# Tuning a nanobody against a DUF4440 protein

The starting design is a nanobody that uses all three binding loops (CDRs) to sit against a DUF4440 domain-containing protein. Every structure and outcome here is computed, not measured.

Target: MDATAGIHEGNEKFKRAVREADSATPPSLYTRDGKILPPNADAVSGSDSIADFWESFFELGITEARPVTQEVIPMGEYALEVGEFSVFSKDDLVDRGKIMVLWKKEDGVWKMHRDTWNSSVPLPEP

Starting binder: QVQLQESGGGLVQPGGSLRLSCAASGDIYFLSVAGWYRQAPGHQRELVAVKRLFFGENYTESVKGRFTISRDNARKMVYLQMNSLKPEDTAVYYCNAIRLSEDDGEIEEYDYWGQGTQVTVSS

A model of the two together, with the target as the first chain:
Amino acid sequence: MDATAGIHEGNEKFKRAVREADSATPPSLYTRDGKILPPNADAVSGSDSIADFWESFFELGITEARPVTQEVIPMGEYALEVGEFSVFSKDDLVDRGKIMVLWKKEDGVWKMHRDTWNSSVPLPEP
Amino acid sequence: QVQLQESGGGLVQPGGSLRLSCAASGDIYFLSVAGWYRQAPGHQRELVAVKRLFFGENYTESVKGRFTISRDNARKMVYLQMNSLKPEDTAVYYCNAIRLSEDDGEIEEYDYWGQGTQVTVSS
Repeated sequence: MDATAGIHEGNEKFKRAVREADSATPPSLYTRDGKILPPNADAVSGSDSIADFWESFFELGITEARPVTQEVIPMGEYALEVGEFSVFSKDDLVDRGKIMVLWKKEDGVWKMHRDTWNSSVPLPEP
Repeated sequence: QVQLQESGGGLVQPGGSLRLSCAASGDIYFLSVAGWYRQAPGHQRELVAVKRLFFGENYTESVKGRFTISRDNARKMVYLQMNSLKPEDTAVYYCNAIRLSEDDGEIEEYDYWGQGTQVTVSS
């Protein structure tokens, strides 16, 4: 499966997990040594910590995430995805921004290796 | 029309605590960024604390370690816990929120302000 198709499949699984508030599936969407690199927080690694991270995210009331891939740069067993995201609580848009995700083919399956994003909504400064 | 209503202000002794609350009403959607500002007589309104829905908050230096902003997203409430209050914290405190809206694929930002609640720290 080429990287674009693998990334699409992975993103669809993630979108479903968010809609279902399923924190048990997301760890399997990351590589064995995959990391979540959230803004303003420490990196998250390990299956249990990744599950806990997404559970806390769902507990904030998020019911939908819409990643939109804009670019895929294949690099052999790796691929770089650049795109945008929007997140919703029911029908309310609550955040939007940019993603850059390094994917890795692990055991024939494209998985998230380094998962990063940041908001495009300004945070006021003193 | 969205309205923000502050509550919890009052008169306290130095070293005391107050918890300010802000409730959103009307045609409200969840708030991407929420915050508290304050204005003392003869001064410009200043940022006190601001919090994103996810990951990120900021405080003006003079309140760090004493004030904590928090949100109850299910109830669409924003709080400011103010501890170790000082006379210089005396001001009208305003709730502020930024709502995002999508119209024709365009993302728009709307600012909303409450009417203010007085906090007075006696000396």

Numbering runs sequentially along each chain, not by an antibody scheme. CDR1 and CDR3 meet the target strand carrying Leu93 and Val94. CDR2 reaches a hydrophobic patch around target Phe57 and, with framework help, holds the target's tail, Val121 to Pro126. Each design mutates the template, meaning the best binder so far.

1. Does L53M+G56S strengthen binding? Binder Leu53 rests on target Val94, while Gly56 grazes target Asn40 and Leu123. Prediction: No, binding gets weaker. Met53 adds target Ile62 and Ser56 hydrogen-bonds to target Asn40, but tail contacts rearrange, perhaps offsetting those gains.

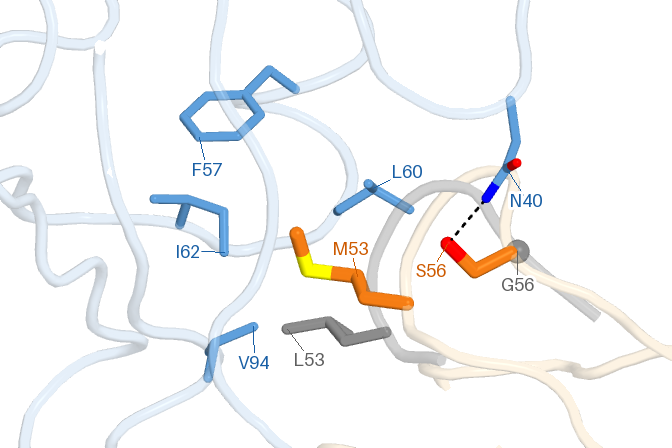
L53M+G56S near target Asn40, Ile62 and Val94, with old side chains gray, new ones orange and target residues blue. Each close-up shows one of several predicted models, with close polar atoms joined by dashes; the text follows the consensus of the predictions, so the two can differ.

2. Should we expect G56A+L100S to boost binding? Binder Gly56 makes little contact, whereas Leu100 lies against target Leu93 and Val121. Prediction: No, expect a steep decline. No reliable pose emerges, so contacts cannot explain it. Losing either leucine's hydrophobic surface or glycine's flexibility could be responsible.

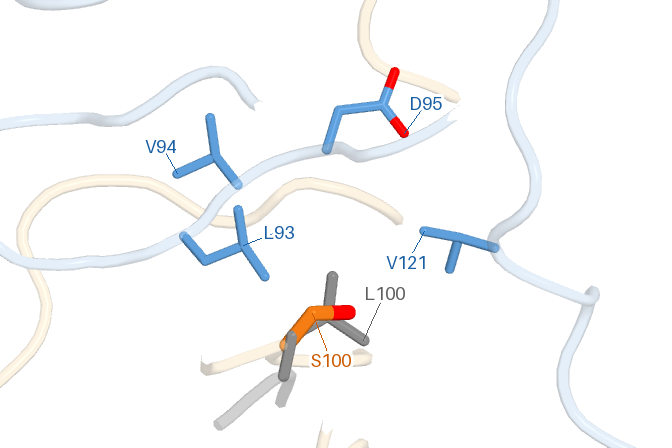
L100S beside target Leu93 and Val121.

3. What should F54L+E102L do to binding? Binder Phe54 touches target Phe57, Leu60, Ile62, Val87, Val94 and Asp95; Glu102 hardly reaches target Phe88. Prediction: Probably strengthen it. Leu54 keeps target Phe57, Ile62 and Val94, and Leu102 settles against target Phe88, whose ring plausibly prefers a hydrocarbon to a charge. Both mutations enter the template.

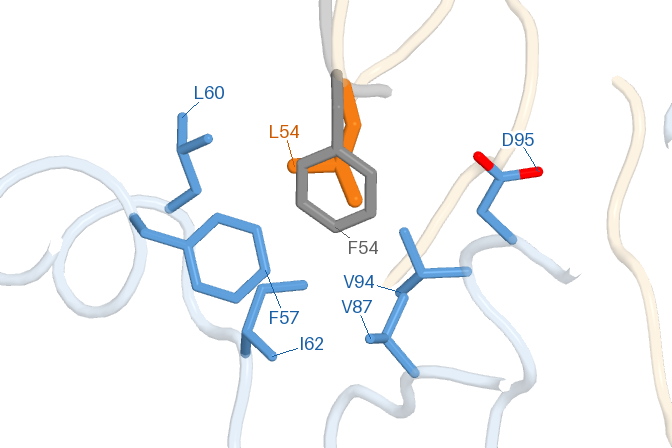
F54L among target Phe57, Ile62 and Val94.

4. How does S32A+L53A+I107V alter the interaction? Binder Ser32 hydrogen-bonds to target Val94's backbone, Leu53 touches that same valine, and Ile107 meets target Leu93 and Arg96. Prediction: The interaction is enhanced. Both alanines make only glancing contact, Val107 keeps target Leu93, and binder Asn58 gains a hydrogen bond to target Pro124's backbone. Smaller side chains may let the loops seat better. All three carry forward.

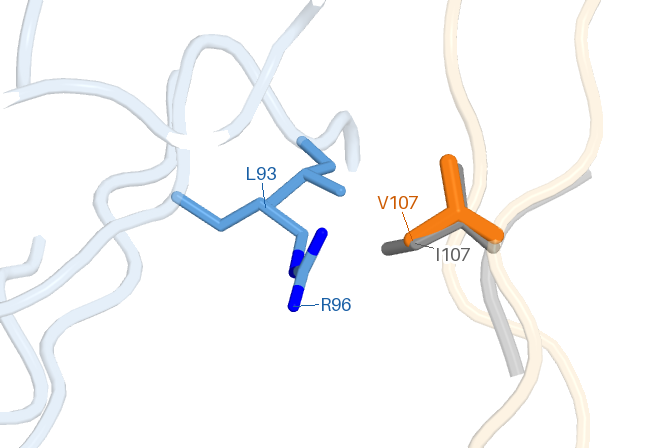
I107V beside target Leu93 and Arg96.

5. Will F55Y+S101T keep, gain or lose binding? Binder Phe55 contacts target Pro38, Pro39, Phe53, Phe57 and Trp117; Ser101 skims target Leu93. Prediction: Likely to gain binding. Tyr55 lies against target Pro39, Asn40 and Ser119, hydrogen-bonding to target Asp95 and the Ser119 backbone. Thr101 stays peripheral. Polar partners for tyrosine's hydroxyl could explain the gain, though neither mutation is tested alone. Both join the template.

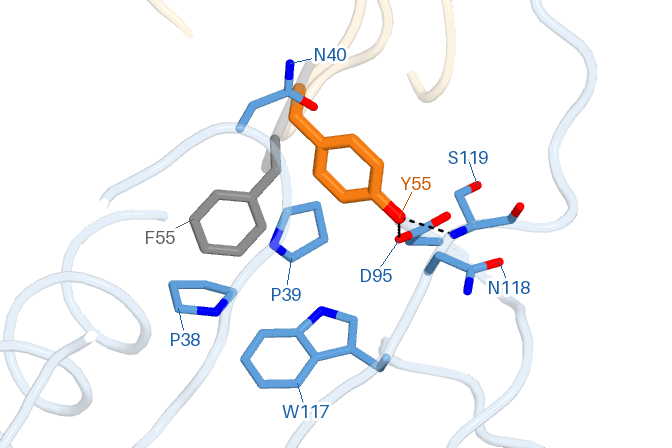
F55Y among target Pro39, Asn40, Asp95 and Ser119.

6. Does V33I+E57P strengthen binding? Binder Val33 and Glu57 only brush the target's tail. Prediction: No, binding gets weaker. Ile33 reaches target Pro124, Pro57 finds no steady partner, and binder Leu47 loses target Pro124 and Glu125. Added bulk or a stiffer CDR2 may displace the tail.

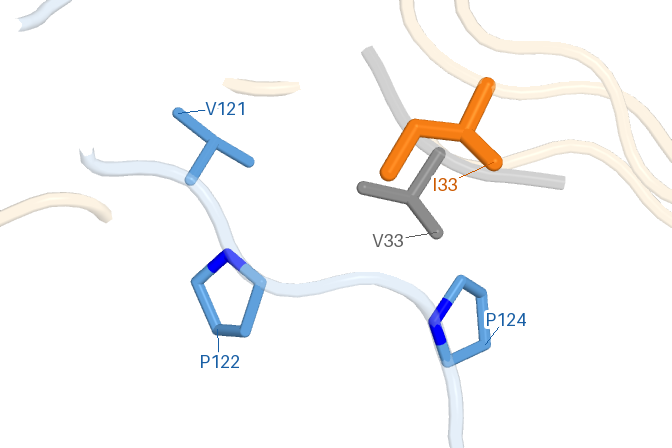
V33I near target Val121, Pro122 and Pro124.

7. Should we expect Y29H+R52P to boost binding? Binder Tyr29 leans on target Lys90 and Asp92; Arg52 touches target Val121 and Leu123, hydrogen-bonding to the valine's backbone. Prediction: No, expect a large decline. His29 keeps only target Asp92, and Pro52 only target Leu123. Proline cannot donate arginine's hydrogen bond, which may be part of the cost.

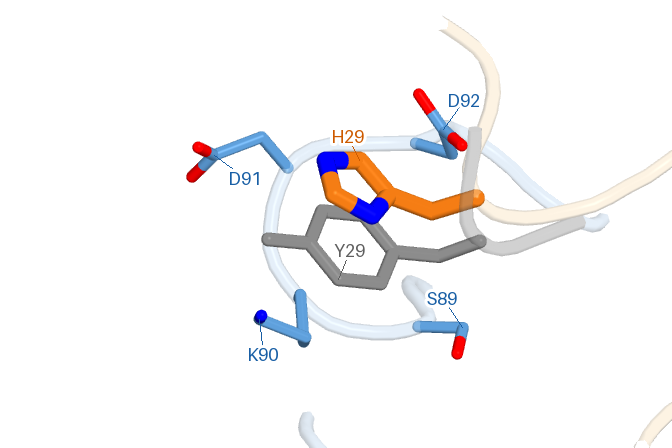
Y29H beside target Lys90 and Asp92.

8. What should V33I+G56P do to binding? Binder Val33 and Gly56 both lightly touch the target's tail. Prediction: Probably weaken it greatly. Ile33 meets target Leu123 and Pro56 meets target Asn40, but binder Val50 and Tyr55 lose those respective partners. The newcomers seem to crowd out established contacts.

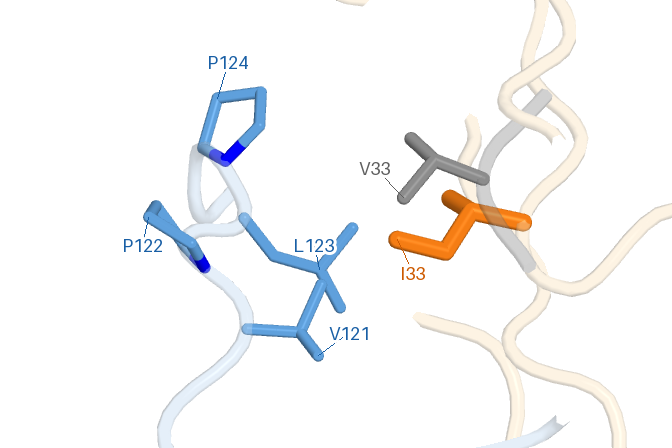
V33I along target Val121 to Pro124.

9. How does Y29H+N58D alter the interaction? Binder Tyr29 contacts target Lys90 and Asp92; Asn58 touches target Leu123 and bonds to the target's Pro124 backbone. Prediction: The interaction is sharply diminished. His29 loses the lysine and Asp58 disengages. Aspartate lacks asparagine's donor amide, so it probably suits a backbone carbonyl poorly.

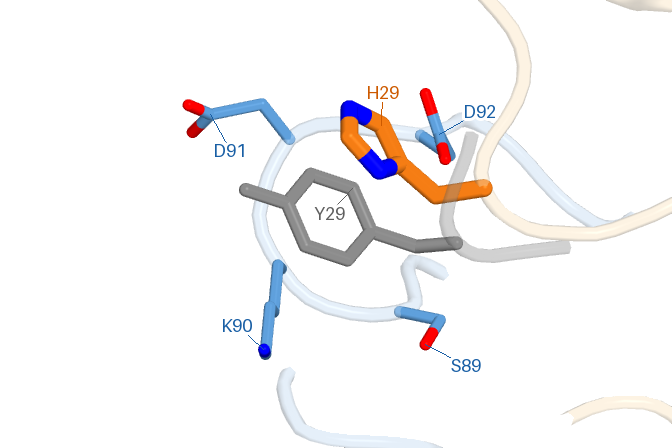
Y29H near target Ser89 to Asp92.

10. Will R52P+G56P keep, gain or lose binding? Binder Arg52 holds target Val121 and Leu123, while Gly56 sits near target Asn40. Prediction: Likely to lose much of its binding. The hydrogen bond to the valine disappears, and Pro56 takes over target Asn40 from binder Tyr55. Two prolines may overconstrain CDR2.

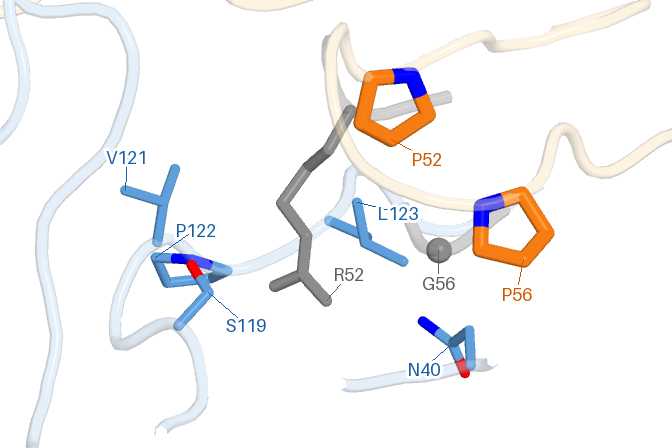
R52P+G56P near target Asn40, Val121 and Leu123.

11. Does A32I+L54I strengthen binding? Binder Ala32 grazes target Leu93 and Val94; Leu54 rests on target Val94 and Asp95. Prediction: No, binding gets much weaker. Ile32 engages target Val94 and Val121, and Ile54 adds target Phe57 and Leu60. Yet binder Leu47 and Arg52 lose tail contacts, suggesting that these branched side chains disturb the wider fit.

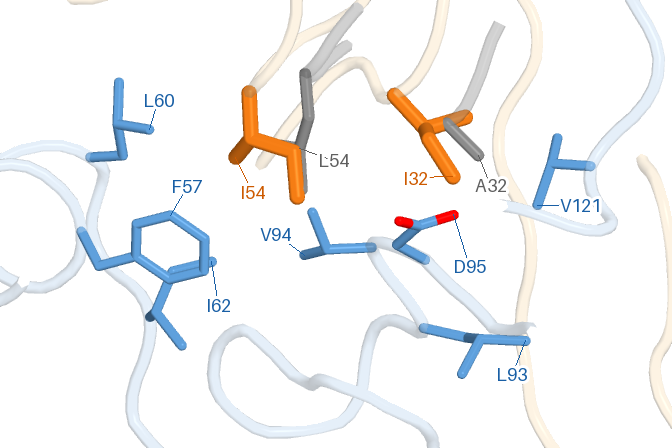
A32I+L54I among target Phe57, Leu60, Val94 and Val121.

12. Should we expect Y29H+V33I+G56P to boost binding? Binder Tyr29 lies against target Lys90 and Asp92, while binder Val33 and Gly56 skirt the tail. Prediction: No, expect a steep decline. Ile33 engages target Val121 and Pro56 target Asn40, but His29 loses the lysine and binder Leu47 releases the tail. The interface may be loosening in both places.

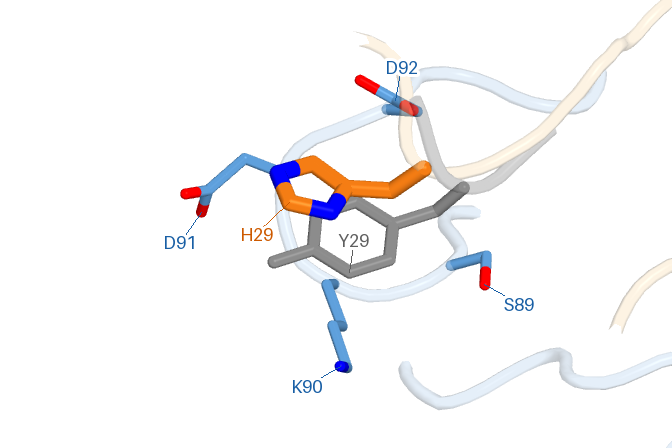
Y29H facing target Lys90, Asp91 and Asp92.

13. What should Y29H+R52P+E57P do to binding? Binder Tyr29 meets target Lys90 and Asp92, Arg52 bonds to target Val121, and Glu57 skims target Leu123. Prediction: Probably weaken it greatly. Here His29 keeps the lysine and hydrogen-bonds to target Ser89. However, binder positions 52 and 58 lose their bonds to the tail, possibly because the prolines reshape CDR2.

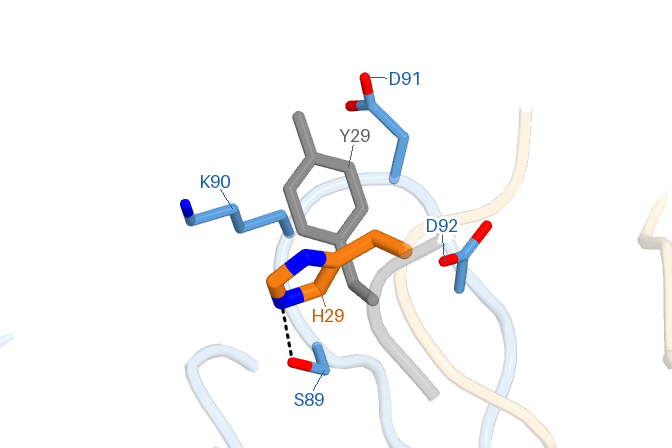
Y29H with target Ser89, Lys90 and Asp92.

14. How does F30L+L100F alter the interaction? Binder Phe30 touches target Ser89 and Val94, Leu100 touches target Leu93 and Val121, and both make backbone hydrogen bonds. Prediction: The interaction is diminished. The replacements keep those contacts, leaving no local explanation. The cost may be indirect, since binder Tyr55 loses packing against target Asn40 and Ser119.

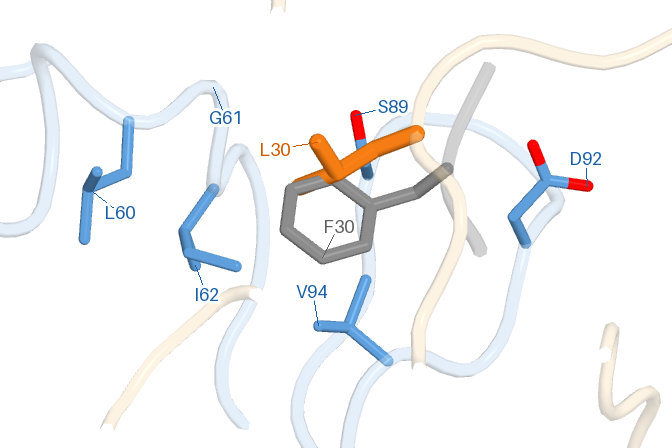
F30L near target Ser89, Asp92 and Val94.

15. Will G56P+E57P keep, gain or lose binding? Binder Gly56 and Glu57 scarcely reach target Leu123, and the glycine also brushes target Asn40. Prediction: Likely to lose binding heavily. Pro56 engages that asparagine, but the pose shifts, and binder Tyr29 and Phe30 lose their backbone bonds to target Asp92. Stiffening one loop apparently unseats another.

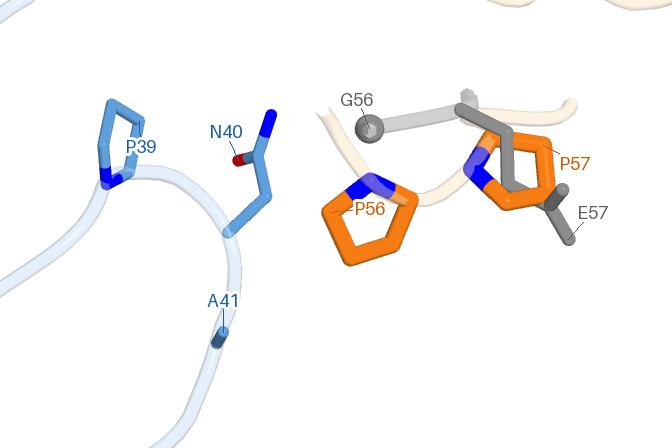
G56P+E57P near target Pro39, Asn40 and Ala41, with the old binder overlaid on the new pose.

16. Does V33I+R52P+N58D strengthen binding? Binder Val33 grazes the target's tail, while binder Arg52 and Asn58 hydrogen-bond to its backbone. Prediction: No, binding gets weaker. Both bonds vanish. Ile33 spreads across target Val121, Leu123 and Pro124, which might explain a milder loss than in the earlier R52P designs.

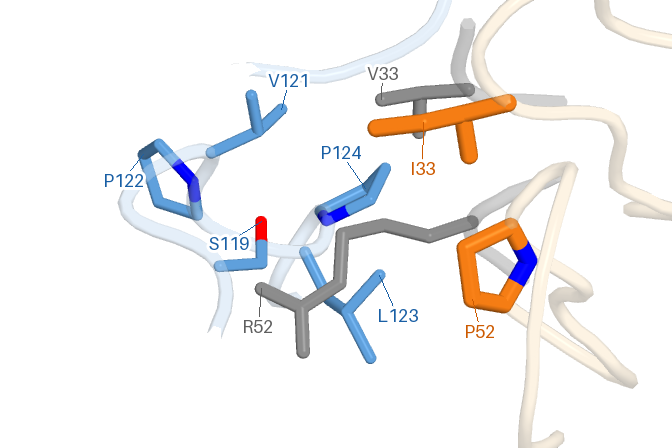
V33I+R52P along target Val121 to Pro124.

17. Should we expect L100S+L102F to boost binding? Binder Leu100 contacts target Leu93 and Val121; Leu102 rests on target Phe88. Prediction: No, expect a large decline. Phe102 adds target Leu93, and Ser100 keeps its backbone bond to that residue but loses target Val121. Both L100S designs fare badly, hinting that the hydrophobic side chain matters.

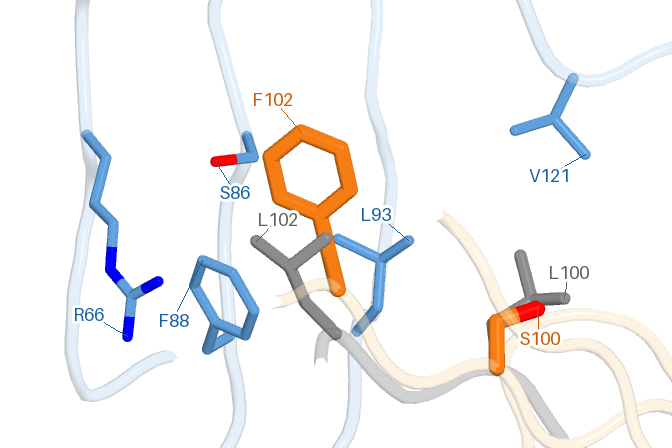
L100S+L102F near target Phe88, Leu93 and Val121.

Design 5 is the best overall, predicted to bind far better than the start. It carries S32A+L53A+F54L+F55Y+S101T+E102L+I107V.

Final binder: QVQLQESGGGLVQPGGSLRLSCAASGDIYFLAVAGWYRQAPGHQRELVAVKRALYGENYTESVKGRFTISRDNARKMVYLQMNSLKPEDTAVYYCNAIRLTLDDGEVEEYDYWGQGTQVTVSS

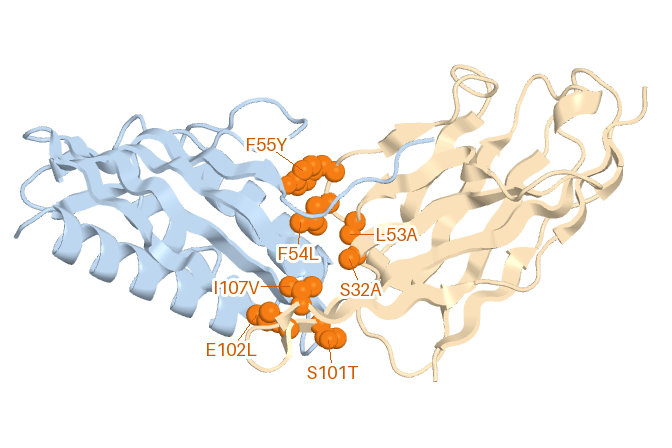
The final complex, with the target pale blue, the binder pale orange and mutated side chains as orange spheres.

What does this target want? Mutations always come in groups here, so individual preferences are inferences. Along target Phe88 to Arg96, the predictions favor aromatic binder residues at 29 and 30, leucines at 54, 100 and 102, and valine at 107. Backbone hydrogen bonds support this edge, as does a salt bridge from binder Arg99 to target Asp92. Binder Tyr55 supplies a hydroxyl for target Asp95 and Ser119. The target's tail is best served by the binder's hydrophobic Leu47 and Val50, with Arg52 and Asn58 donating hydrogen bonds.

The predictions also favor keeping the binder small at 32 and 53, with valine at 33 and glycine at 56. They disfavor prolines in CDR2, histidine at 29, aspartate at 58, and serine or phenylalanine at 100. Above all, they discourage adding local contacts at the expense of the grip on the tail.